# Mutating a nanobody against a Thermoprotei endonuclease

Target, an endonuclease from Thermoprotei (possibly a single domain): MKEELTIKGEKILKRRRGWIIENEEIDLLIETEKYVYVIEVKLQPKHSHIGELLSKVDLVKKYFPEKDVKPILIGSLIGKEIVSYAVSKGVEVY

Starting nanobody, numbered sequentially along the chain like the target: DVQLQESGGGLVQAGGSLRLSCAASGSLSEADEAGWWRQAPGKEREFVARIDDDGRTYLADSVKGRFTISIDSAENTLALQMNRLKPEDTAVYYCFAIYRREYWGQGTQVTVSS

Co-folded model of the target and the binder:
Amino acid sequence: MKEELTIKGEKILKRRRGWIIENEEIDLLIETEKYVYVIEVKLQPKHSHIGELLSKVDLVKKYFPEKDVKPILIGSLIGKEIVSYAVSKGVEVY
Amino acid sequence: DVQLQESGGGLVQAGGSLRLSCAASGSLSEADEAGWWRQAPGKEREFVARIDDDGRTYLADSVKGRFTISIDSAENTLALQMNRLKPEDTAVYYCFAIYRREYWGQGTQVTVSS
Repeated sequence: MKEELTIKGEKILKRRRGWIIENEEIDLLIETEKYVYVIEVKLQPKHSHIGELLSKVDLVKKYFPEKDVKPILIGSLIGKEIVSYAVSKGVEVY
Repeated sequence: DVQLQESGGGLVQAGGSLRLSCAASGSLSEADEAGWWRQAPGKEREFVARIDDDGRTYLADSVKGRFTISIDSAENTLALQMNRLKPEDTAVYYCFAIYRREYWGQGTQVTVSS
């Protein structure tokens, strides 16, 4: 479930879905005036999905050198262990 | 499939200028992003500049104030104007465009002599 109107109260400037750069598919990229969010939606994420998301953030940073790029994980069945791991790596979880 | 072809590279003395062009087989006005990367010998490629579908431009800190990126809609070409060139700008320059998937040109050599 995603709200298209705002993200964290920030006005959305650009929204890109399914971008493929360097053979990596970015589920959803949202640019606001402050940040670029790299968003992954996984029903039941595992540790490897967190690593993949962080790697995608590194790719996106190369194209958006002027803004901070932030990872967001969205899921339905996110285990407590996975949430703790994601948060320890700076990934917001919803 | 979109095909991209760079031109305009060459040898120039430091302080000089070059203008690179990138011809696209698809309409650049329909691209999400278009831009340039470069790769010096023995180094990883690095971002140079991009222009988005709203016409906003973004340049790497190392080229700000010296390089300008633009699209000529009538000719359907992406351009990179490079002024006050430095030996550090020596590289193969690649154009790219993203329509949903990223496409790359074959590259054009720019050599800046001291």

All structures and binding outcomes here are predictions from modelling, not measurements.

## Mutant 1: D53E

The starting nanobody is the baseline. Its D53, in CDR2, forms salt bridges with target K14 and R16. After D53E, how well does it bind?

Prediction: Probably far less well than before. The model cannot place the mutant reliably. Glutamate keeps the charge but reaches further, so side-chain length may matter here. The baseline stays.

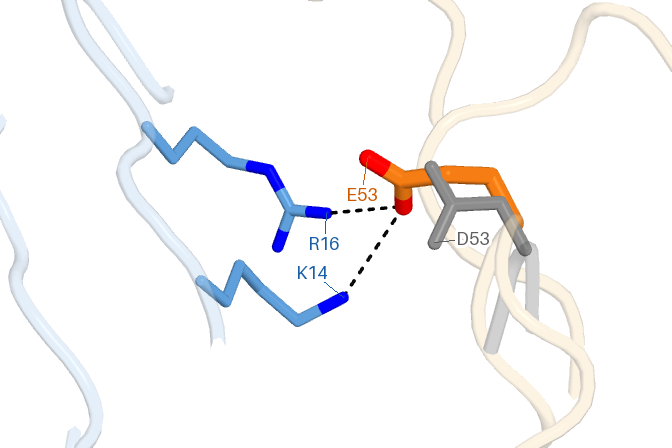
D53E beside target K14 and R16, with the old side chain gray, the new one orange and target residues blue. Here and below, any dashes link polar atoms that lie close in one sampled model; the text counts only contacts that most of the models share.

## Mutant 2: D53N+I98V

Binder D53 pairs with target K14 and R16, while I98 in CDR3 rests against target W19 and I21. What verdict would you give D53N+I98V?

Prediction: Unfavourable; expected binding drops sharply. No dependable complex emerges. Asparagine removes a charge and valine trims a hydrophobic contact; either could be responsible. Neither is kept.

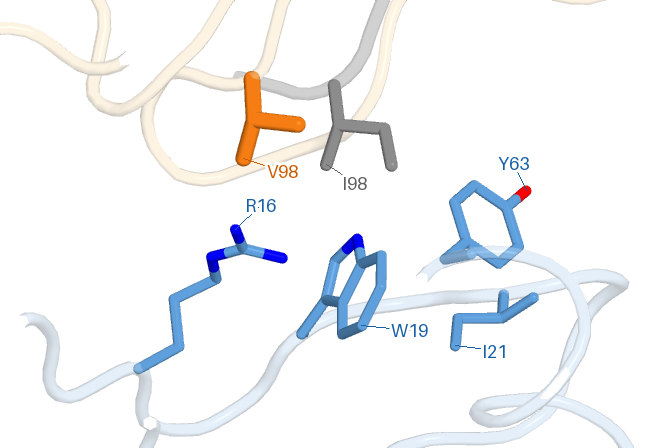
I98V with target R16, W19, I21 and Y63.

## Mutant 3: R50S

R50 in CDR2 hydrogen-bonds to the backbone of target Y63, lies against Y63 and F64, and forms a salt bridge with E66. Is R50S better, worse or equivalent?

Prediction: A much worse binder, with an uncertain position on the target. Serine probably lacks the reach and charge to replace arginine, which stays.

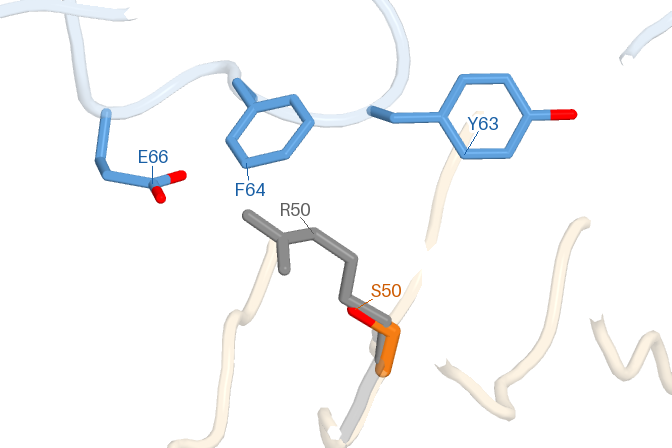
R50S laid onto the baseline pose, near target Y63, F64 and E66.

## Mutant 4: Y58D+E102V

Y58 in CDR2 touches target E66. E102 in CDR3 pairs backbone to backbone with target I20, contacts I21, and hydrogen-bonds to Y63 and the E22 backbone. Does Y58D+E102V compromise recognition?

Prediction: Yes, modelled recognition is compromised, and the docking is unreliable. Aspartate might repel E66, or valine might fit position 102 poorly; the effects cannot be separated. Both are dropped.

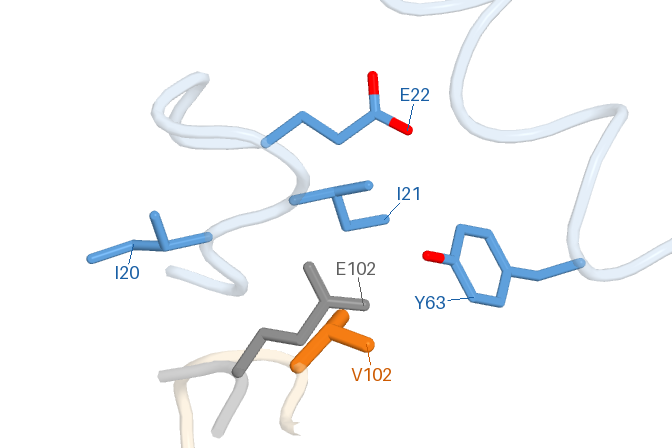
E102V with target I20, I21, E22 and Y63.

## Mutant 5: R50W

Binder R50 spans target Y63, F64 and E66. After R50W, how well does the nanobody bind?

Prediction: Probably far less well. The model settles on no trustworthy arrangement. A large side chain fares as poorly as serine, suggesting that arginine's charge and flexible reach matter more than bulk. The baseline stands.

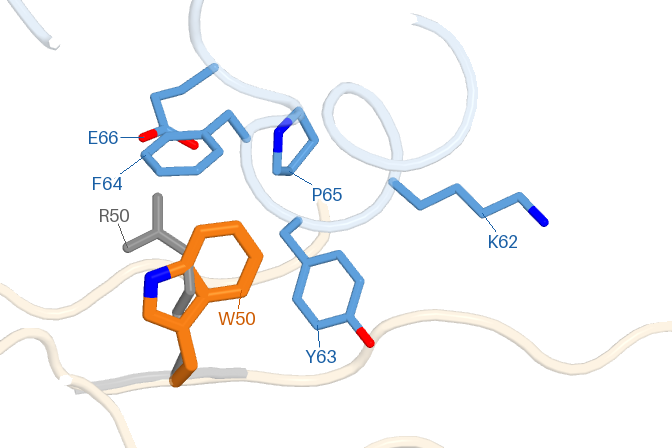
R50W laid onto the baseline pose, alongside target residues K62 through E66.

## Mutant 6: D32Y+D54N

D32 in CDR1 contacts and hydrogen-bonds with target R16 and W19. D54 in CDR2 forms a salt bridge with target K14. What is your verdict on D32Y+D54N?

Prediction: Unfavourable; computed binding falls steeply, leaving no credible pose. Both mutations remove negative charge facing a positive patch, a plausible cause, though their shares are unknown. Neither is kept.

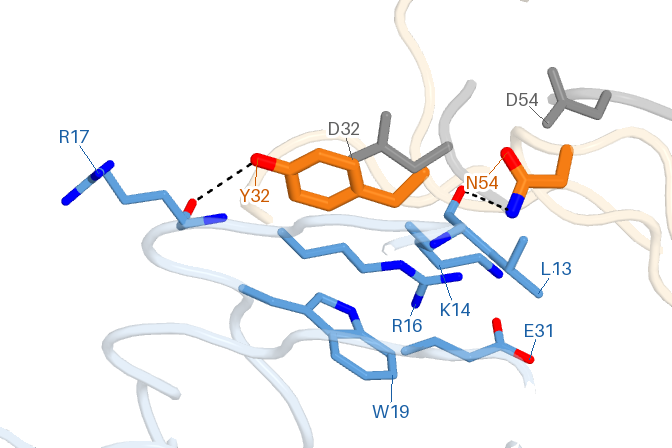
D32Y+D54N near target K14, R16, W19 and E31.

## Mutant 7: Y58V

Binder Y58 lies against target E66. Evaluate Y58V: better, worse or equivalent?

Prediction: A better binder. V58 still touches E66, so the contacts do not explain the gain. The aromatic ring seems dispensable, and valine, unlike the aspartate tried earlier, brings no negative charge toward E66. Y58V joins the baseline.

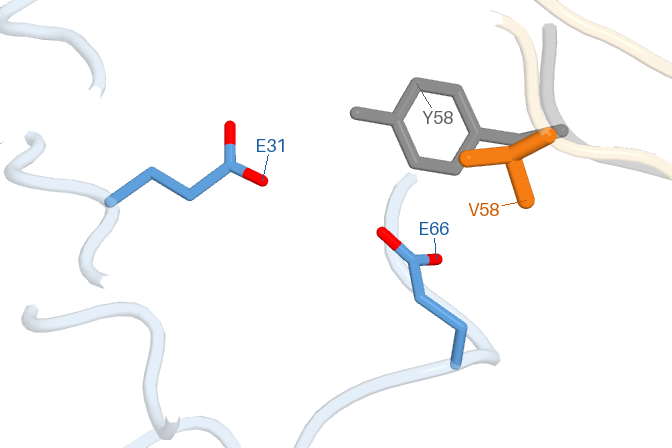
Y58V with target E31 and E66.

## Mutant 8: D32Q

In the current baseline, D32 contacts and hydrogen-bonds with target R16 and W19, and also forms a salt bridge with R16. Does D32Q compromise recognition?

Prediction: Yes, severely; the model cannot locate the mutant with confidence. Glutamine can hydrogen-bond but is longer and neutral, so this site probably needs a compact acid. D32 stays.

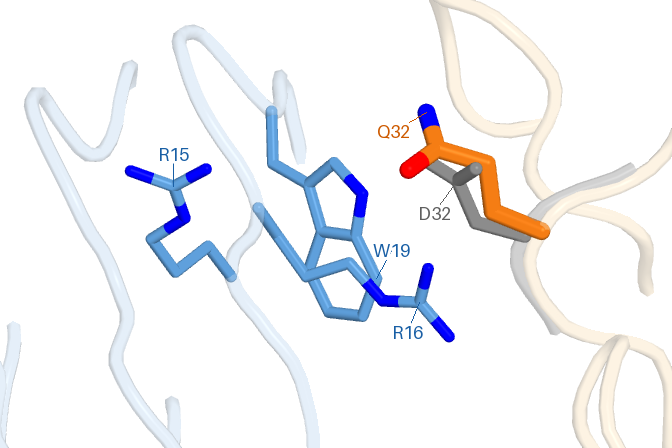
D32Q laid onto the baseline pose, beside target R15, R16 and W19.

## Mutant 9: D32Y+I98V

Binder D32 engages target R16 and W19, while I98 now touches target W19, I21 and Y63. How well does D32Y+I98V bind?

Prediction: Probably much less well, with no reliable binding geometry. Given D32Q, losing the aspartate could be enough. I98V again appears only with another mutation, so its own effect is unknown. Both are discarded.

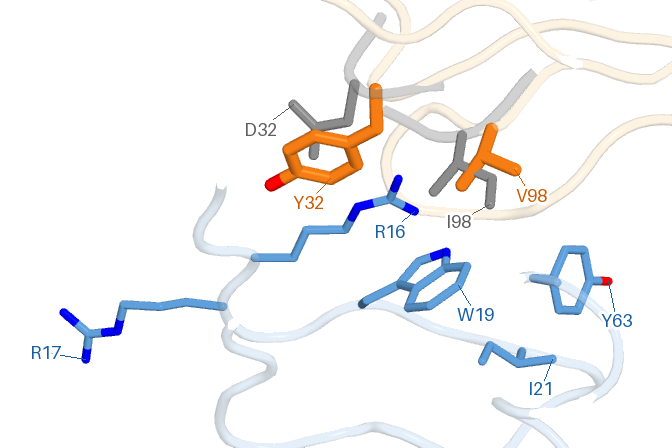
D32Y+I98V with target R16, R17, W19, I21 and Y63.

## Mutant 10: F96Y

F96 in CDR3 sits against target Y63. What verdict does F96Y earn?

Prediction: Unfavourable; expected binding goes down. Y96 still meets Y63, but binder D32 loses its hydrogen bonds to target R16 and W19. Binder I98 gains contact with R16, and D52 gains a salt bridge with target K14 while approaching the like-charged E31. The added hydroxyl may shift the fit at D32's expense. F96 stays.

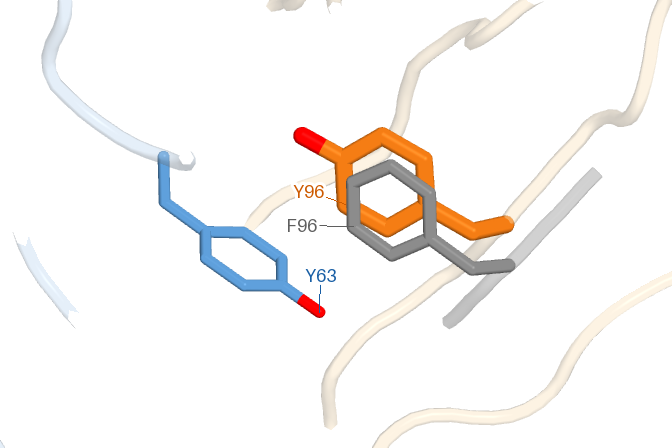
F96Y against target Y63.

## Mutant 11: R50I

Binder R50 bonds to the backbone of target Y63, touches F64 and pairs with E66. Is R50I better, worse or equivalent?

Prediction: A far worse binder, whose placement is doubtful. Isoleucine offers hydrophobic surface but neither the hydrogen bond nor the salt bridge, again suggesting that arginine's charged tip matters. The baseline holds.

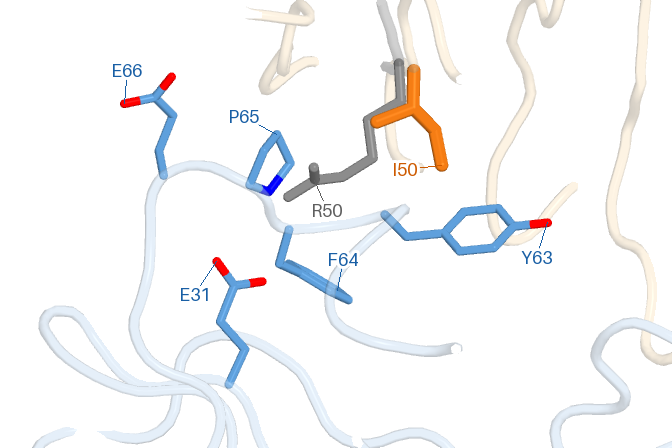
R50I laid onto the baseline pose, near target E31, Y63, F64, P65 and E66.

## Mutant 12: E33M

E33 in CDR1 forms a salt bridge with target R16 and leans against W19. Does E33M compromise recognition?

Prediction: No, modelled recognition improves. M33 gives up the salt bridge but touches target W19, Y63 and F64. A flexible nonpolar side chain probably suits these aromatics better than a carboxylate. The gain comes despite binder D54 losing target K14, D32 fitting less closely against R16, and binder D52 and R56 nearing like charges on target E31 and R16, respectively. E33M joins Y58V in the baseline.

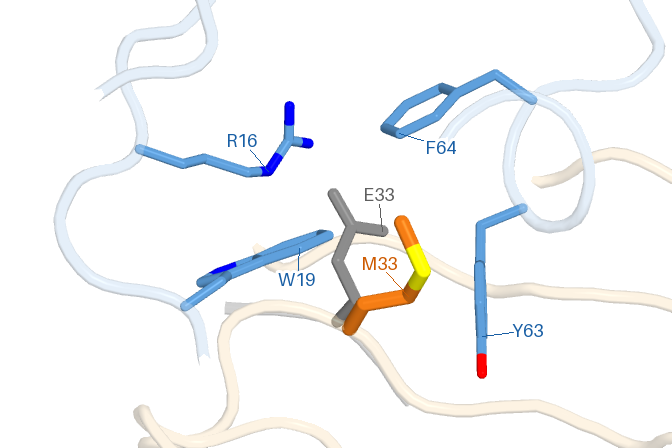
E33M among target R16, W19, Y63 and F64.

## Mutant 13: R50S+E102A

Binder R50 engages target Y63, F64 and E66. E102 pairs with the target I20 backbone, touches I21 and Y63, and hydrogen-bonds to Y63. After R50S+E102A, how well does the nanobody bind?

Prediction: Probably less well than before. S50 makes no lasting contact, and A102 keeps only the backbone bond. Binder M33 loses W19 and Y63, and F47 loses Y63, although D32 and D54 recover contacts with R16 and K14. Both small replacements probably leave gaps around Y63, but R50S was already costly alone, so alanine's share is unclear. Neither is kept.

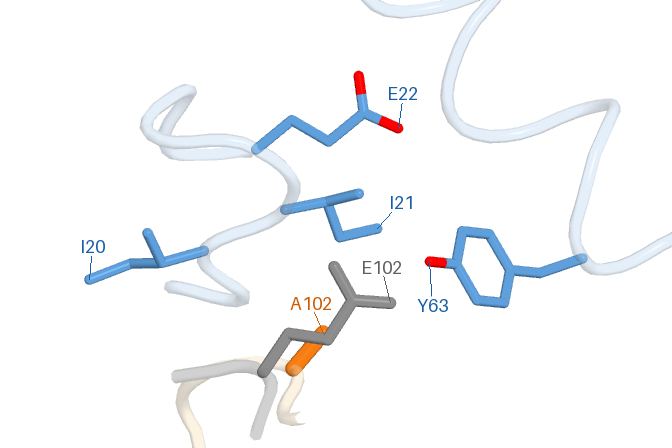
E102A with target I20, I21, E22 and Y63.

## Mutant 14: R100G+E102L

In CDR3, R100 and E102 both pair with the backbone of target I20. R100 also forms a salt bridge with target E25, while E102 touches I21 and hydrogen-bonds to Y63. What verdict would you give R100G+E102L?

Prediction: Favourable; computed binding goes up. The backbone pairing survives, while the E25 salt bridge and Y63 hydrogen bond disappear. L102 nestles against I21 and Y63, which may suit leucine better than glutamate or the shorter valine and alanine. Elsewhere, binder D54 touches K14 again, R56 moves away from R16, and I98 loses Y63. Neither mutation can be credited alone; both join the baseline.

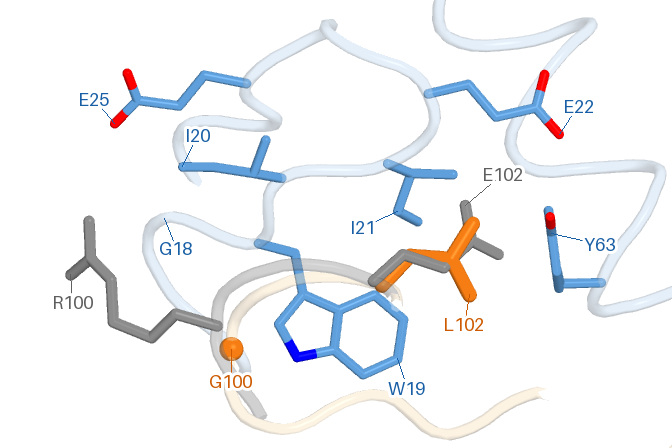
R100G+E102L with target residues G18 through E22, plus E25 and Y63.

## Mutant 15: R50N+D53A

Binder R50 reaches target Y63, F64 and E66, and D53 pairs with target K14 and R16. Evaluate R50N+D53A: better, worse or equivalent?

Prediction: A much worse binder, with no convincing complex. Both positions lose their charge, and each has proved sensitive alone, so either could account for the drop. The baseline is unchanged.

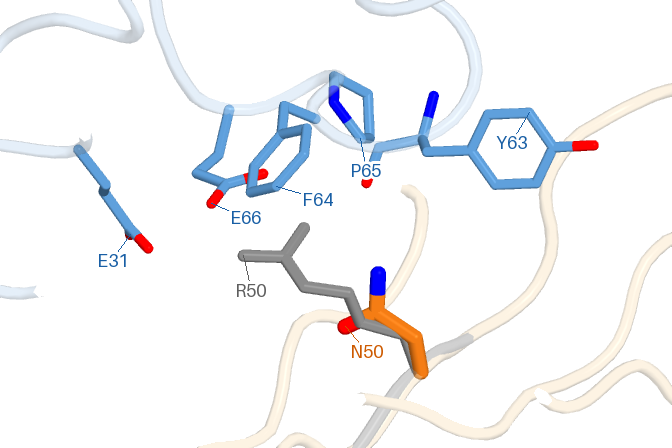
R50N laid onto the baseline pose, near target E31, Y63, F64, P65 and E66.

## Mutant 16: E30D

E30 in CDR1 has no persistent contact with the target. Does E30D compromise recognition?

Prediction: No, modelled recognition is essentially unaffected. D30 also stays clear of the target, which probably explains why shortening the acid matters little. The baseline keeps E30.

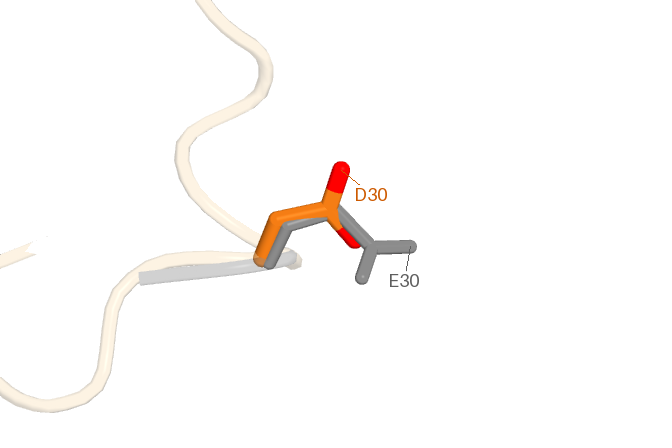
E30D, with no target residue close enough to draw.

## What this target wants from a binder

The best design carries E33M+Y58V+R100G+E102L. It is predicted to bind far better than the starting nanobody, with a confidently modelled interface.

Final sequence: DVQLQESGGGLVQAGGSLRLSCAASGSLSEADMAGWWRQAPGKEREFVARIDDDGRTVLADSVKGRFTISIDSAENTLALQMNRLKPEDTAVYYCFAIYGRLYWGQGTQVTVSS

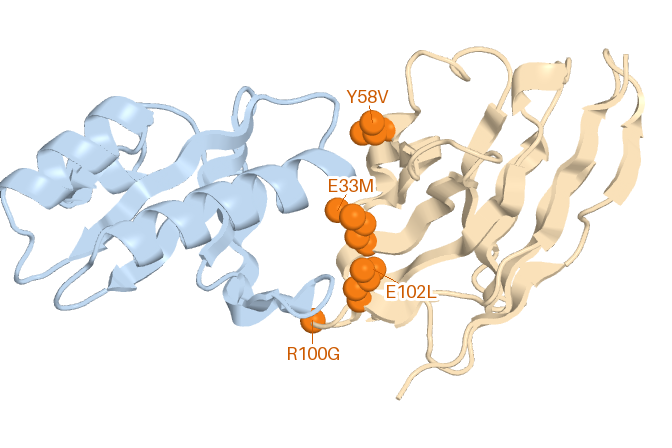
The final complex, with the target pale blue, the binder pale orange and the mutated side chains as orange spheres.

The predictions favor short acids at binder positions 32 and 53, facing the target's positive K14 and R16 patch, and arginine at 50, reaching target E66 and the Y63 backbone.

Around target W19, I21, Y63 and F64, they favor nonpolar side chains: methionine at 33, phenylalanine at 96 and, in combination with G100, leucine at 102. Binder I98 and the framework residues W37 and F47 also line this surface, though none was tested alone. Valine is preferred to tyrosine at 58. CDR3 positions 100 and 102 keep their backbone pairing with target I20 in the best design, which does without the salt bridges once made by E33 and R100.

The predictions argue against replacing R50, lengthening or neutralising D32 or D53, and adding a hydroxyl to F96.